# Substitutions in a minibinder against the pilus assembly protein CpaE

The binder covered a largely hydrophobic surface of CpaE from Chloroflexota, made up of exposed strand edges, a neighboring helix and loops bearing charged side chains. The starting design, a 67-residue minibinder, laid one strand along the target's strands and set two helices beside it.

Target sequence: MISLDLALQLKDAGLVWHTTLHDFFAIPDRDMDTRVFVLSDMMATMELLRGWPAVVFHGTSEWALDYLLTHEAVWLPTEGQLREKLEAELQVRNGRFHHLTRLDEGYKCELSQADRPLDFAAATASDAYGLALLHLLRQPAPG

Starting binder sequence: NSFSFIFIRPEGPMSIKQVRNLRDWIVDTLRRRIEELRKEGDLELAEEVTKILNEVIEEFAEFFRNQ

Predicted complex (target, then binder):
Amino acid sequence: MISLDLALQLKDAGLVWHTTLHDFFAIPDRDMDTRVFVLSDMMATMELLRGWPAVVFHGTSEWALDYLLTHEAVWLPTEGQLREKLEAELQVRNGRFHHLTRLDEGYKCELSQADRPLDFAAATASDAYGLALLHLLRQPAPG
Amino acid sequence: NSFSFIFIRPEGPMSIKQVRNLRDWIVDTLRRRIEELRKEGDLELAEEVTKILNEVIEEFAEFFRNQ
Repeated sequence: MISLDLALQLKDAGLVWHTTLHDFFAIPDRDMDTRVFVLSDMMATMELLRGWPAVVFHGTSEWALDYLLTHEAVWLPTEGQLREKLEAELQVRNGRFHHLTRLDEGYKCELSQADRPLDFAAATASDAYGLALLHLLRQPAPG
Repeated sequence: NSFSFIFIRPEGPMSIKQVRNLRDWIVDTLRRRIEELRKEGDLELAEEVTKILNEVIEEFAEFFRNQ
């Protein structure tokens, strides 16, 4: 799982969350920072979830859910989602993804931009991809 | 089908305090959105979001009554 601090930095750098079922997210600054939440399509009452609160939105209120989730919640992208976003960002910036390498104590994400090699190391693969993506998003928009 | 449901589910159980914090986050955010919509002159949409807010408040009130 990506670290919350890095997920917050990605959001501040302009990573856009297009909500999809089964996405993970956090709610910072509400004494819930260590809790992970999931968007789910399971229909349930609170009684069926046994102490799990459920906020239920019917079809005409889906845009209100999107507003709620994109303004204060923080997307926790999966390793696959981070890799996909990284490669998409590289493509529009004429960069190339090369490798994710397992190290003795972590992972290294290797890419190039304008023929200059770059690498990003972290304890987890998600954080290595996240650091690489953050570097790109902090640059001026392409074009 | 007049209702489709999507909901927020925590990974694992939450304390009563955390459930209250979740309620407060949702309510605060929807109230801010209602205020924004009214300032922009979107009164019909503000009323629709108000209906959603009232539904959320009632869902949490039902949860707390069963504790």

All structures and effects described here were computed, and none was confirmed by experiment. Each variant was made from, and compared with, the best design at that point, called the incumbent. Substituted residues always belong to the binder, and the residues they contact to CpaE.

## The strand and its flanking helices

The first variant combined I8F, Q18W and V49Y. Strand residue Ile8 had rested on target Phe25 and Phe37, Gln18 in the first helix on Met32 and Arg35, and Val49 in the second helix on Trp63. The set was predicted to destabilize the complex. No reliable binding arrangement emerged, possibly because the aromatic replacements were too bulky.

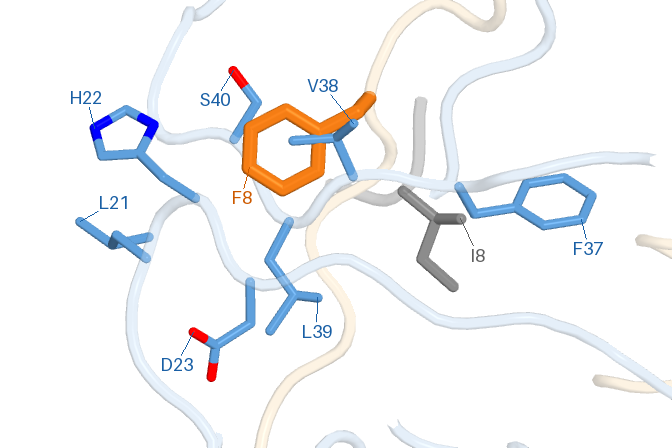
I8F, overlaid on the incumbent's pose near target Phe37, Val38 and Leu39, with the old side chain gray, the new one orange and target residues blue. Throughout, dashed lines are the polar contacts of just the one model drawn; only those that persist from model to model count as bonds in the text.

S2N, I6V and F7V altered the N-terminal loop and strand. Ser2 had no lasting partner, Ile6 had touched target Leu21, Glu62 and Leu65, and Phe7 had touched Ser40, Met42 and Ala54. This variant was predicted to stabilize the complex and became the incumbent. Asn2 grazed target Glu62, Val6 met Leu39 and Leu65, and Val7 lay against Met42. The valines kept the backbone hydrogen bonds to target Phe57 and Ser40, respectively. Compact, β-branched residues favor strands and may have eased this pairing.

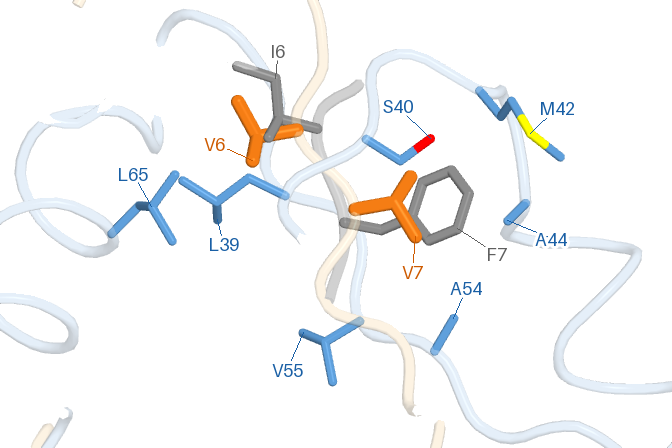
I6V and F7V with target Leu39, Ser40, Met42 and Leu65.

## The first helix and nearby loops

N21K and T29W both fell in the first helix. Asn21 had hydrogen-bonded to the backbone of target Arg30 and touched Met32, while Thr29 lay against Tyr67 and Leu68. Marked destabilization was predicted, and the binder's placement became uncertain. Lysine may have been repelled by target Arg30, or tryptophan may have crowded the target helix.

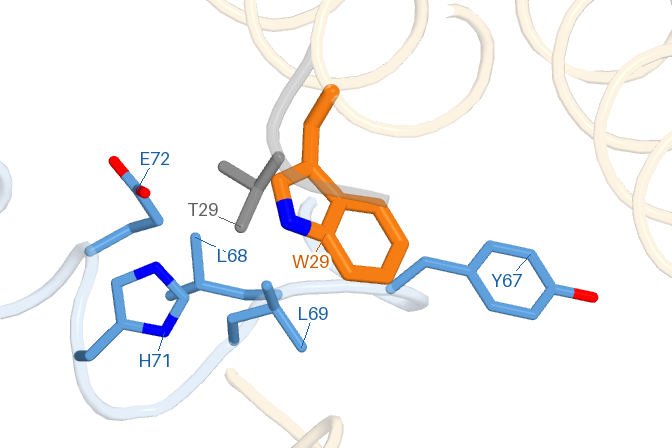
T29W beside target Tyr67, Leu68 and His71.

The next variant carried P10V, Q18F and F63H. Pro10 had contacted target Phe37 from the end of the strand, Gln18 had contacted Met32 and Arg35, and Phe63 in the second helix had reached Gly51. Together they were predicted to destabilize the complex. Without a dependable structure the cause stayed open, although removing proline could have loosened the adjoining loop.

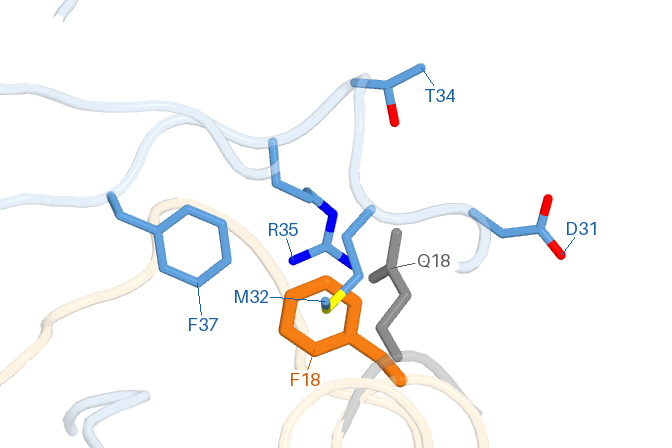
Q18F near target Met32, Arg35 and Phe37.

F5L, N21Y and R33K replaced loop residue Phe5, which touched target His58, the Asn21 bonded to target Arg30, and Arg33, which lay along target Tyr67. The complex was predicted to be much less stable, with no well-defined interface. As with lysine earlier, tyrosine at position 21 may have failed to reproduce the short amide's hydrogen bond.

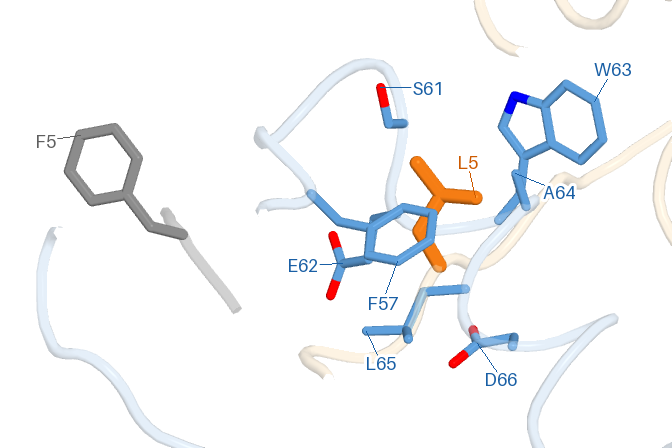
F5L, overlaid on the incumbent's pose, with target Phe57, Glu62 and Leu65.

L22V shortened a side chain seated on target Met32 and Phe37, and E59G removed one in the second helix that had no persistent partner. The pair was predicted to destabilize the complex greatly, and the binder could not be placed with assurance. Valine may have underfilled the hydrophobic site, and both replacements tend to weaken helices.

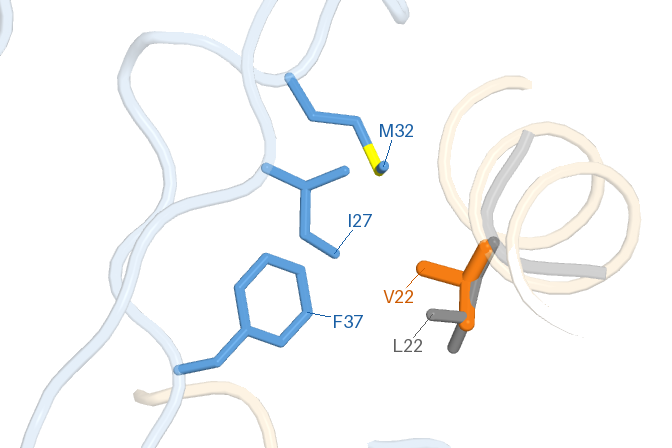
L22V with target Ile27, Met32 and Phe37.

R9K, I26E and E59D followed. Strand residue Arg9 had paired through its backbone with target Val38, Ile26 had rested on Val55 and Leu68, and Glu59 again lacked a regular contact. A large loss of stability was predicted. No trustworthy arrangement resulted, and burying glutamate between nonpolar target residues was a plausible cause.

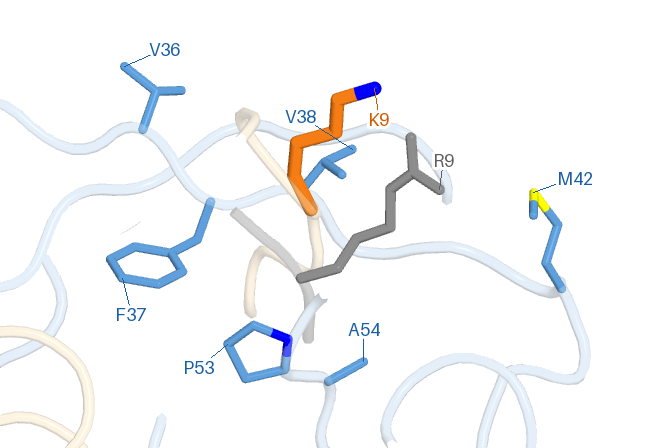
R9K, overlaid on the incumbent's pose, near target Val38 and Ala54.

S4T and E36M affected opposite ends of the interface. Ser4 had formed a backbone hydrogen bond with target Gly59, and Glu36 had hydrogen-bonded to Tyr67. The variant was predicted to destabilize the complex, and its binding mode was unresolved. Methionine may have been a poor substitute for the carboxylate as a hydrogen-bond acceptor.

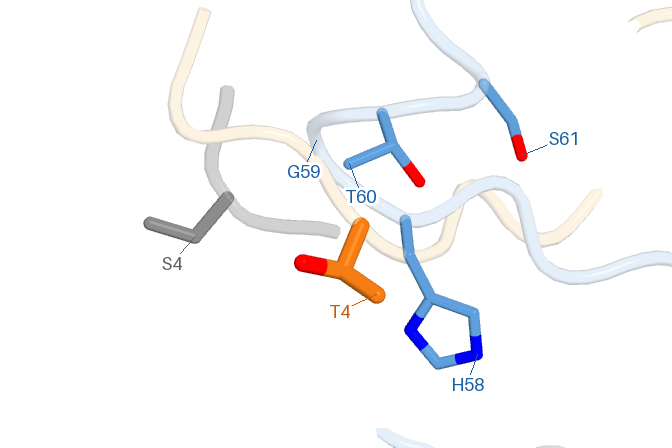
S4T, overlaid on the incumbent's pose, beside target His58 and Gly59.

M14F, Q18M and R33N changed loop residue Met14 on target Phe37, Gln18 on Met32 and Arg35, and Arg33 on Tyr67. Strong destabilization was predicted, without a convincing placement. A rigid ring may have fitted less readily than flexible methionine at position 14, but the effects could not be separated.

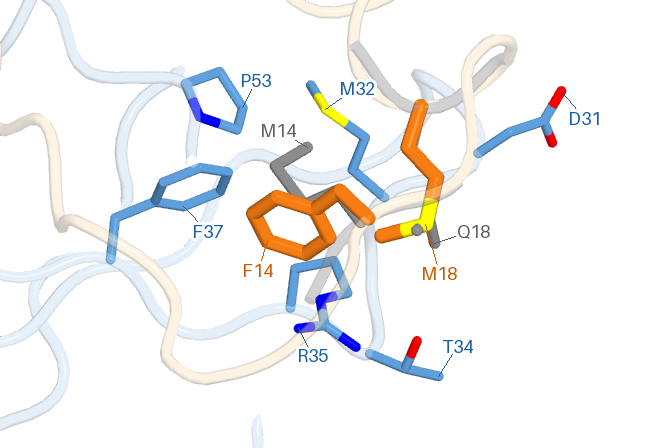
M14F and Q18M, overlaid on the incumbent's pose, with target Met32, Arg35 and Phe37.

## The hydrophobic patch around target Phe37 and Pro53

V19A, L22F and F63Y converged on one patch. Val19 had touched target Pro53, Leu22 had touched Met32 and Phe37, and Phe63 had touched Gly51. This combination was predicted to stabilize the complex substantially and replaced the incumbent. Phe22 retained the leucine's partners and extended to target Pro53 and Val55, Ala19 only brushed Pro53, and Tyr63 lay against Trp52 and Pro53. The ring at position 22 probably filled the patch more completely, perhaps using room freed by alanine.

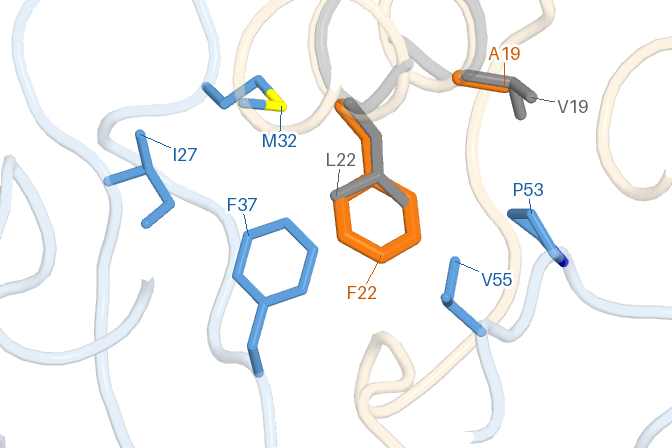
L22F and V19A with target Met32, Phe37, Pro53 and Val55.

In the variant with P13A, I26A and E48L, the residues replaced were loop Pro13, which touched target Trp52 and bonded through its backbone to Arg35, Ile26 on Val55 and Leu68, and Glu48, which skimmed Trp63 from the second helix. The complex was predicted to be severely destabilized. Ala13 kept the hydrogen bond but lost target Trp52, and Ala26 scarcely reached its partners. Leu48 settled against target Trp63, apparently too little to offset the lost packing.

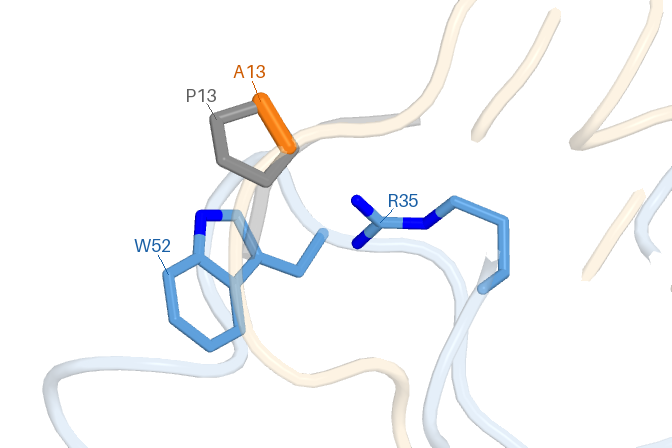
P13A with target Arg35 and Trp52.

A19L, D28E and F60Q came next. Ala19 had lightly touched target Pro53, Asp28 had formed a salt bridge with Arg30, and Phe60 in the second helix had covered Val55. They were predicted to destabilize the complex heavily, leaving the interface ill defined. Leucine may have crowded binder Phe22, while glutamine would have given up a nonpolar contact.

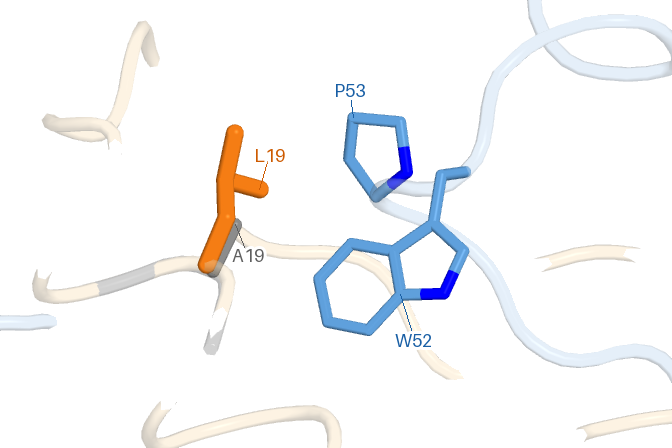
A19L beside target Trp52 and Pro53.

F5Y, D28F and E36I replaced Phe5, now against target Met42, Val56 and His58, together with Asp28 and Glu36, the polar partners of target Arg30 and Tyr67. Predicted stability fell sharply, and no credible arrangement was found. The nonpolar replacements could supply neither the salt bridge nor the hydrogen bond, which may explain the decline.

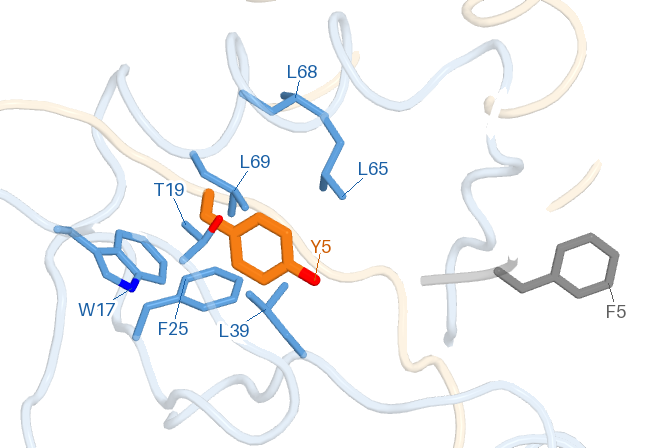
F5Y, overlaid on the incumbent's pose, with target Phe25, Leu39 and Leu65.

Another variant joined F5I, G12L and Y63A. Phe5 had the same partners as before, the Gly12 backbone bonded to target Arg35, and Tyr63 covered Trp52 and Pro53. The prediction was again strong destabilization, with the binder's position in doubt. Losing aromatic surface, or the loop geometry that glycine allows, could have been responsible.

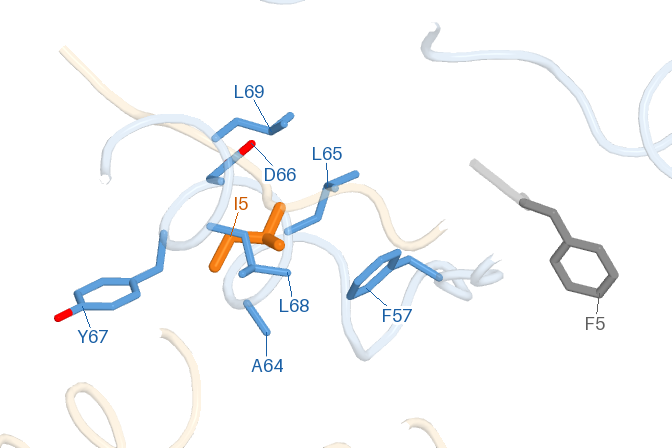
F5I, overlaid on the incumbent's pose, with target Phe57, Leu65 and Leu68.

F22M and L30F exchanged the ring spanning target Met32, Phe37, Pro53 and Val55 and enlarged a first-helix leucine that just reached Ala64. The complex was predicted to be far less stable. No secure placement was obtained, so poorer filling by methionine and crowding at position 30 both remained possible.

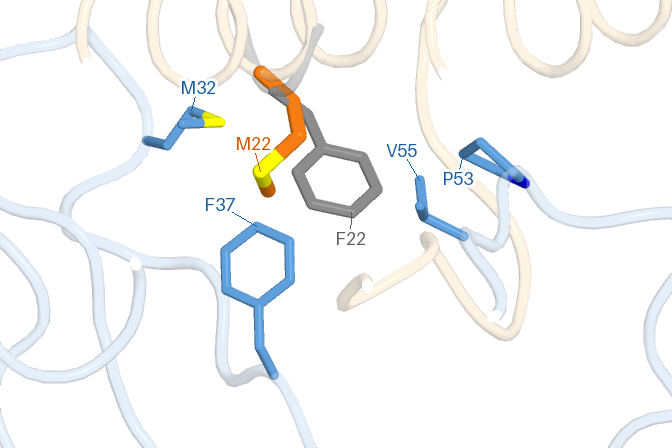
F22M with target Met32, Phe37, Pro53 and Val55.

N2S and F22L restored two starting residues, replacing Asn2, by then without a consistent partner, and the same Phe22. The reversion was predicted to destabilize the complex. Ser2 grazed target Glu62, while Leu22 held Met32 and Phe37 but lost Pro53 and Val55. Because position 2 hardly engaged the target, the result pointed to the reach of phenylalanine, though it did not strictly isolate it.

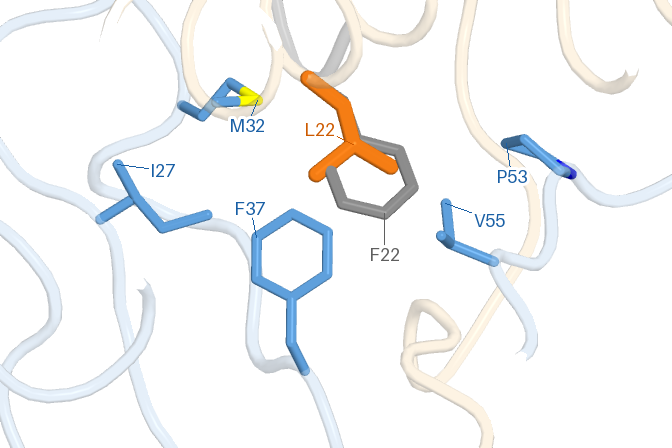
F22L with target Met32, Phe37, Pro53 and Val55.

## The target helix and the polar margins

R33H and I52Q changed Arg33, against target Tyr67, and Ile52, against Ser61 from the second helix. The pair was predicted to stabilize the complex and was carried forward. His33 stayed on target Tyr67, while Gln52 lay against Phe57 and hydrogen-bonded to Ser61 and the Val56 backbone. Binder Thr29 and Leu30 also gained contact with target His71 and Ala64, respectively. The amide probably satisfied polar groups that isoleucine could not, although histidine may have contributed.

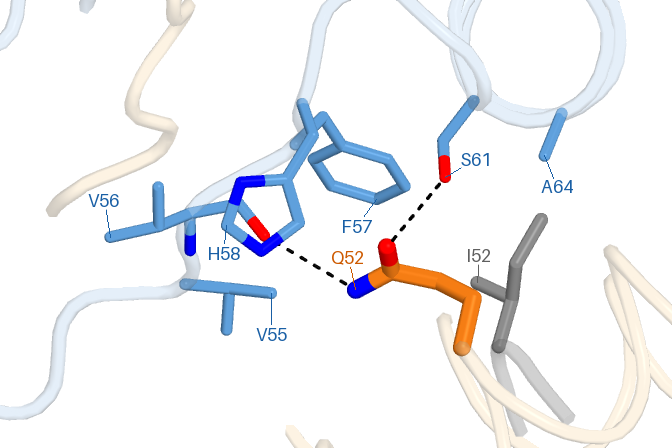
I52Q with target Val56, Phe57 and Ser61.

Q18E and W25F lay in the first helix. Gln18 had touched target Met32 and Arg35, and Trp25 had nestled among Phe25, Ile27, Arg30, Leu68 and Glu72 while hydrogen-bonding to the His71 backbone. Considerable destabilization was predicted. Glu18 formed a salt bridge with target Arg35 but left Met32, and the new phenylalanine lost target Phe25 and the hydrogen bond. The added charge pair apparently did not compensate.

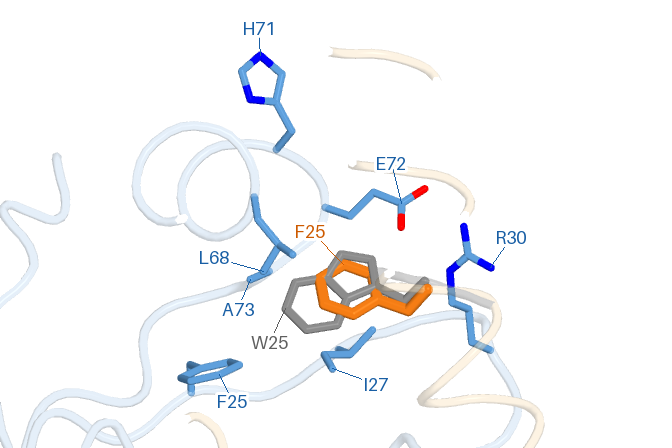
W25F with target Phe25, Ile27, Leu68 and His71.

W25F was also paired with R9E, which reversed the charge of a strand residue touching target Val38 and Ala54, while Trp25 had the partners just described. This variant was likewise predicted to destabilize the complex greatly. Glu9 preserved the arginine's contacts and its backbone bond to target Val38, whereas position 25 again lost target Phe25 and His71. The recurring loss implicated the indole's size and donor nitrogen, but a charge effect at position 9 could not be excluded.

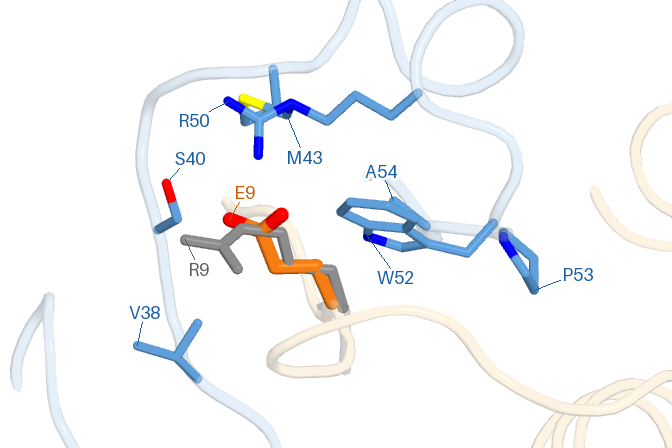
R9E with target Val38, Arg50 and Ala54.

## The complete interface

The best design overall was the R33H and I52Q variant, which also carried S2N, I6V, F7V, V19A, L22F and F63Y. Its complex was confidently modelled and was predicted to be far more stable than the starting one.

Final binder sequence: NNFSFVVIRPEGPMSIKQARNFRDWIVDTLRRHIEELRKEGDLELAEEVTKQLNEVIEEFAEYFRNQ

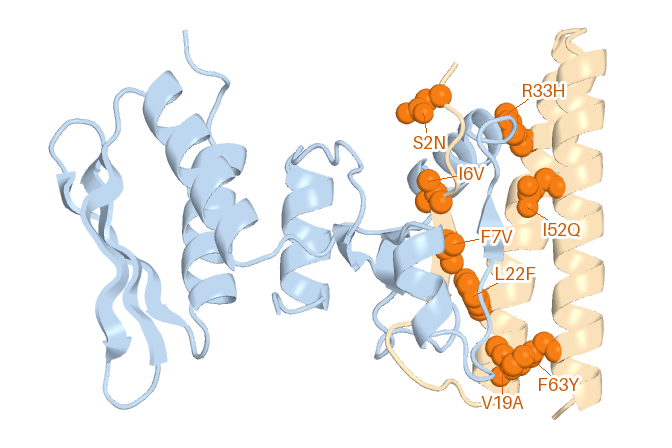
The final complex, with the target pale blue, the binder pale orange and side chains that differ from the start shown as orange spheres.

The predictions favored a binder whose strand paired with the target backbone at Val38, Ser40, Val55 and Phe57, with compact valines at binder positions 6 and 7. They favored phenylalanine at 22 across target Met32, Phe37, Pro53 and Val55, accompanied by alanine at 19 and tyrosine at 63. Binder Trp25 offered both bulk and a hydrogen-bond donor, and Ile26 and Phe60 covered nonpolar surface around target Val55. At the margins, the preferred design placed binder Gln52 by target Ser61, Asn21 and Asp28 by target Arg30, and His33 and Glu36 by target Tyr67.

The predictions disfavored variants that shrank binder positions 22, 25 or 26, put charge at 26, replaced Phe5 or Gln18, altered the prolines and glycine following the strand, or removed the polar partners of target Arg30 and Tyr67. Every substitution was tested in combination, so these preferences remain inferences about individual positions.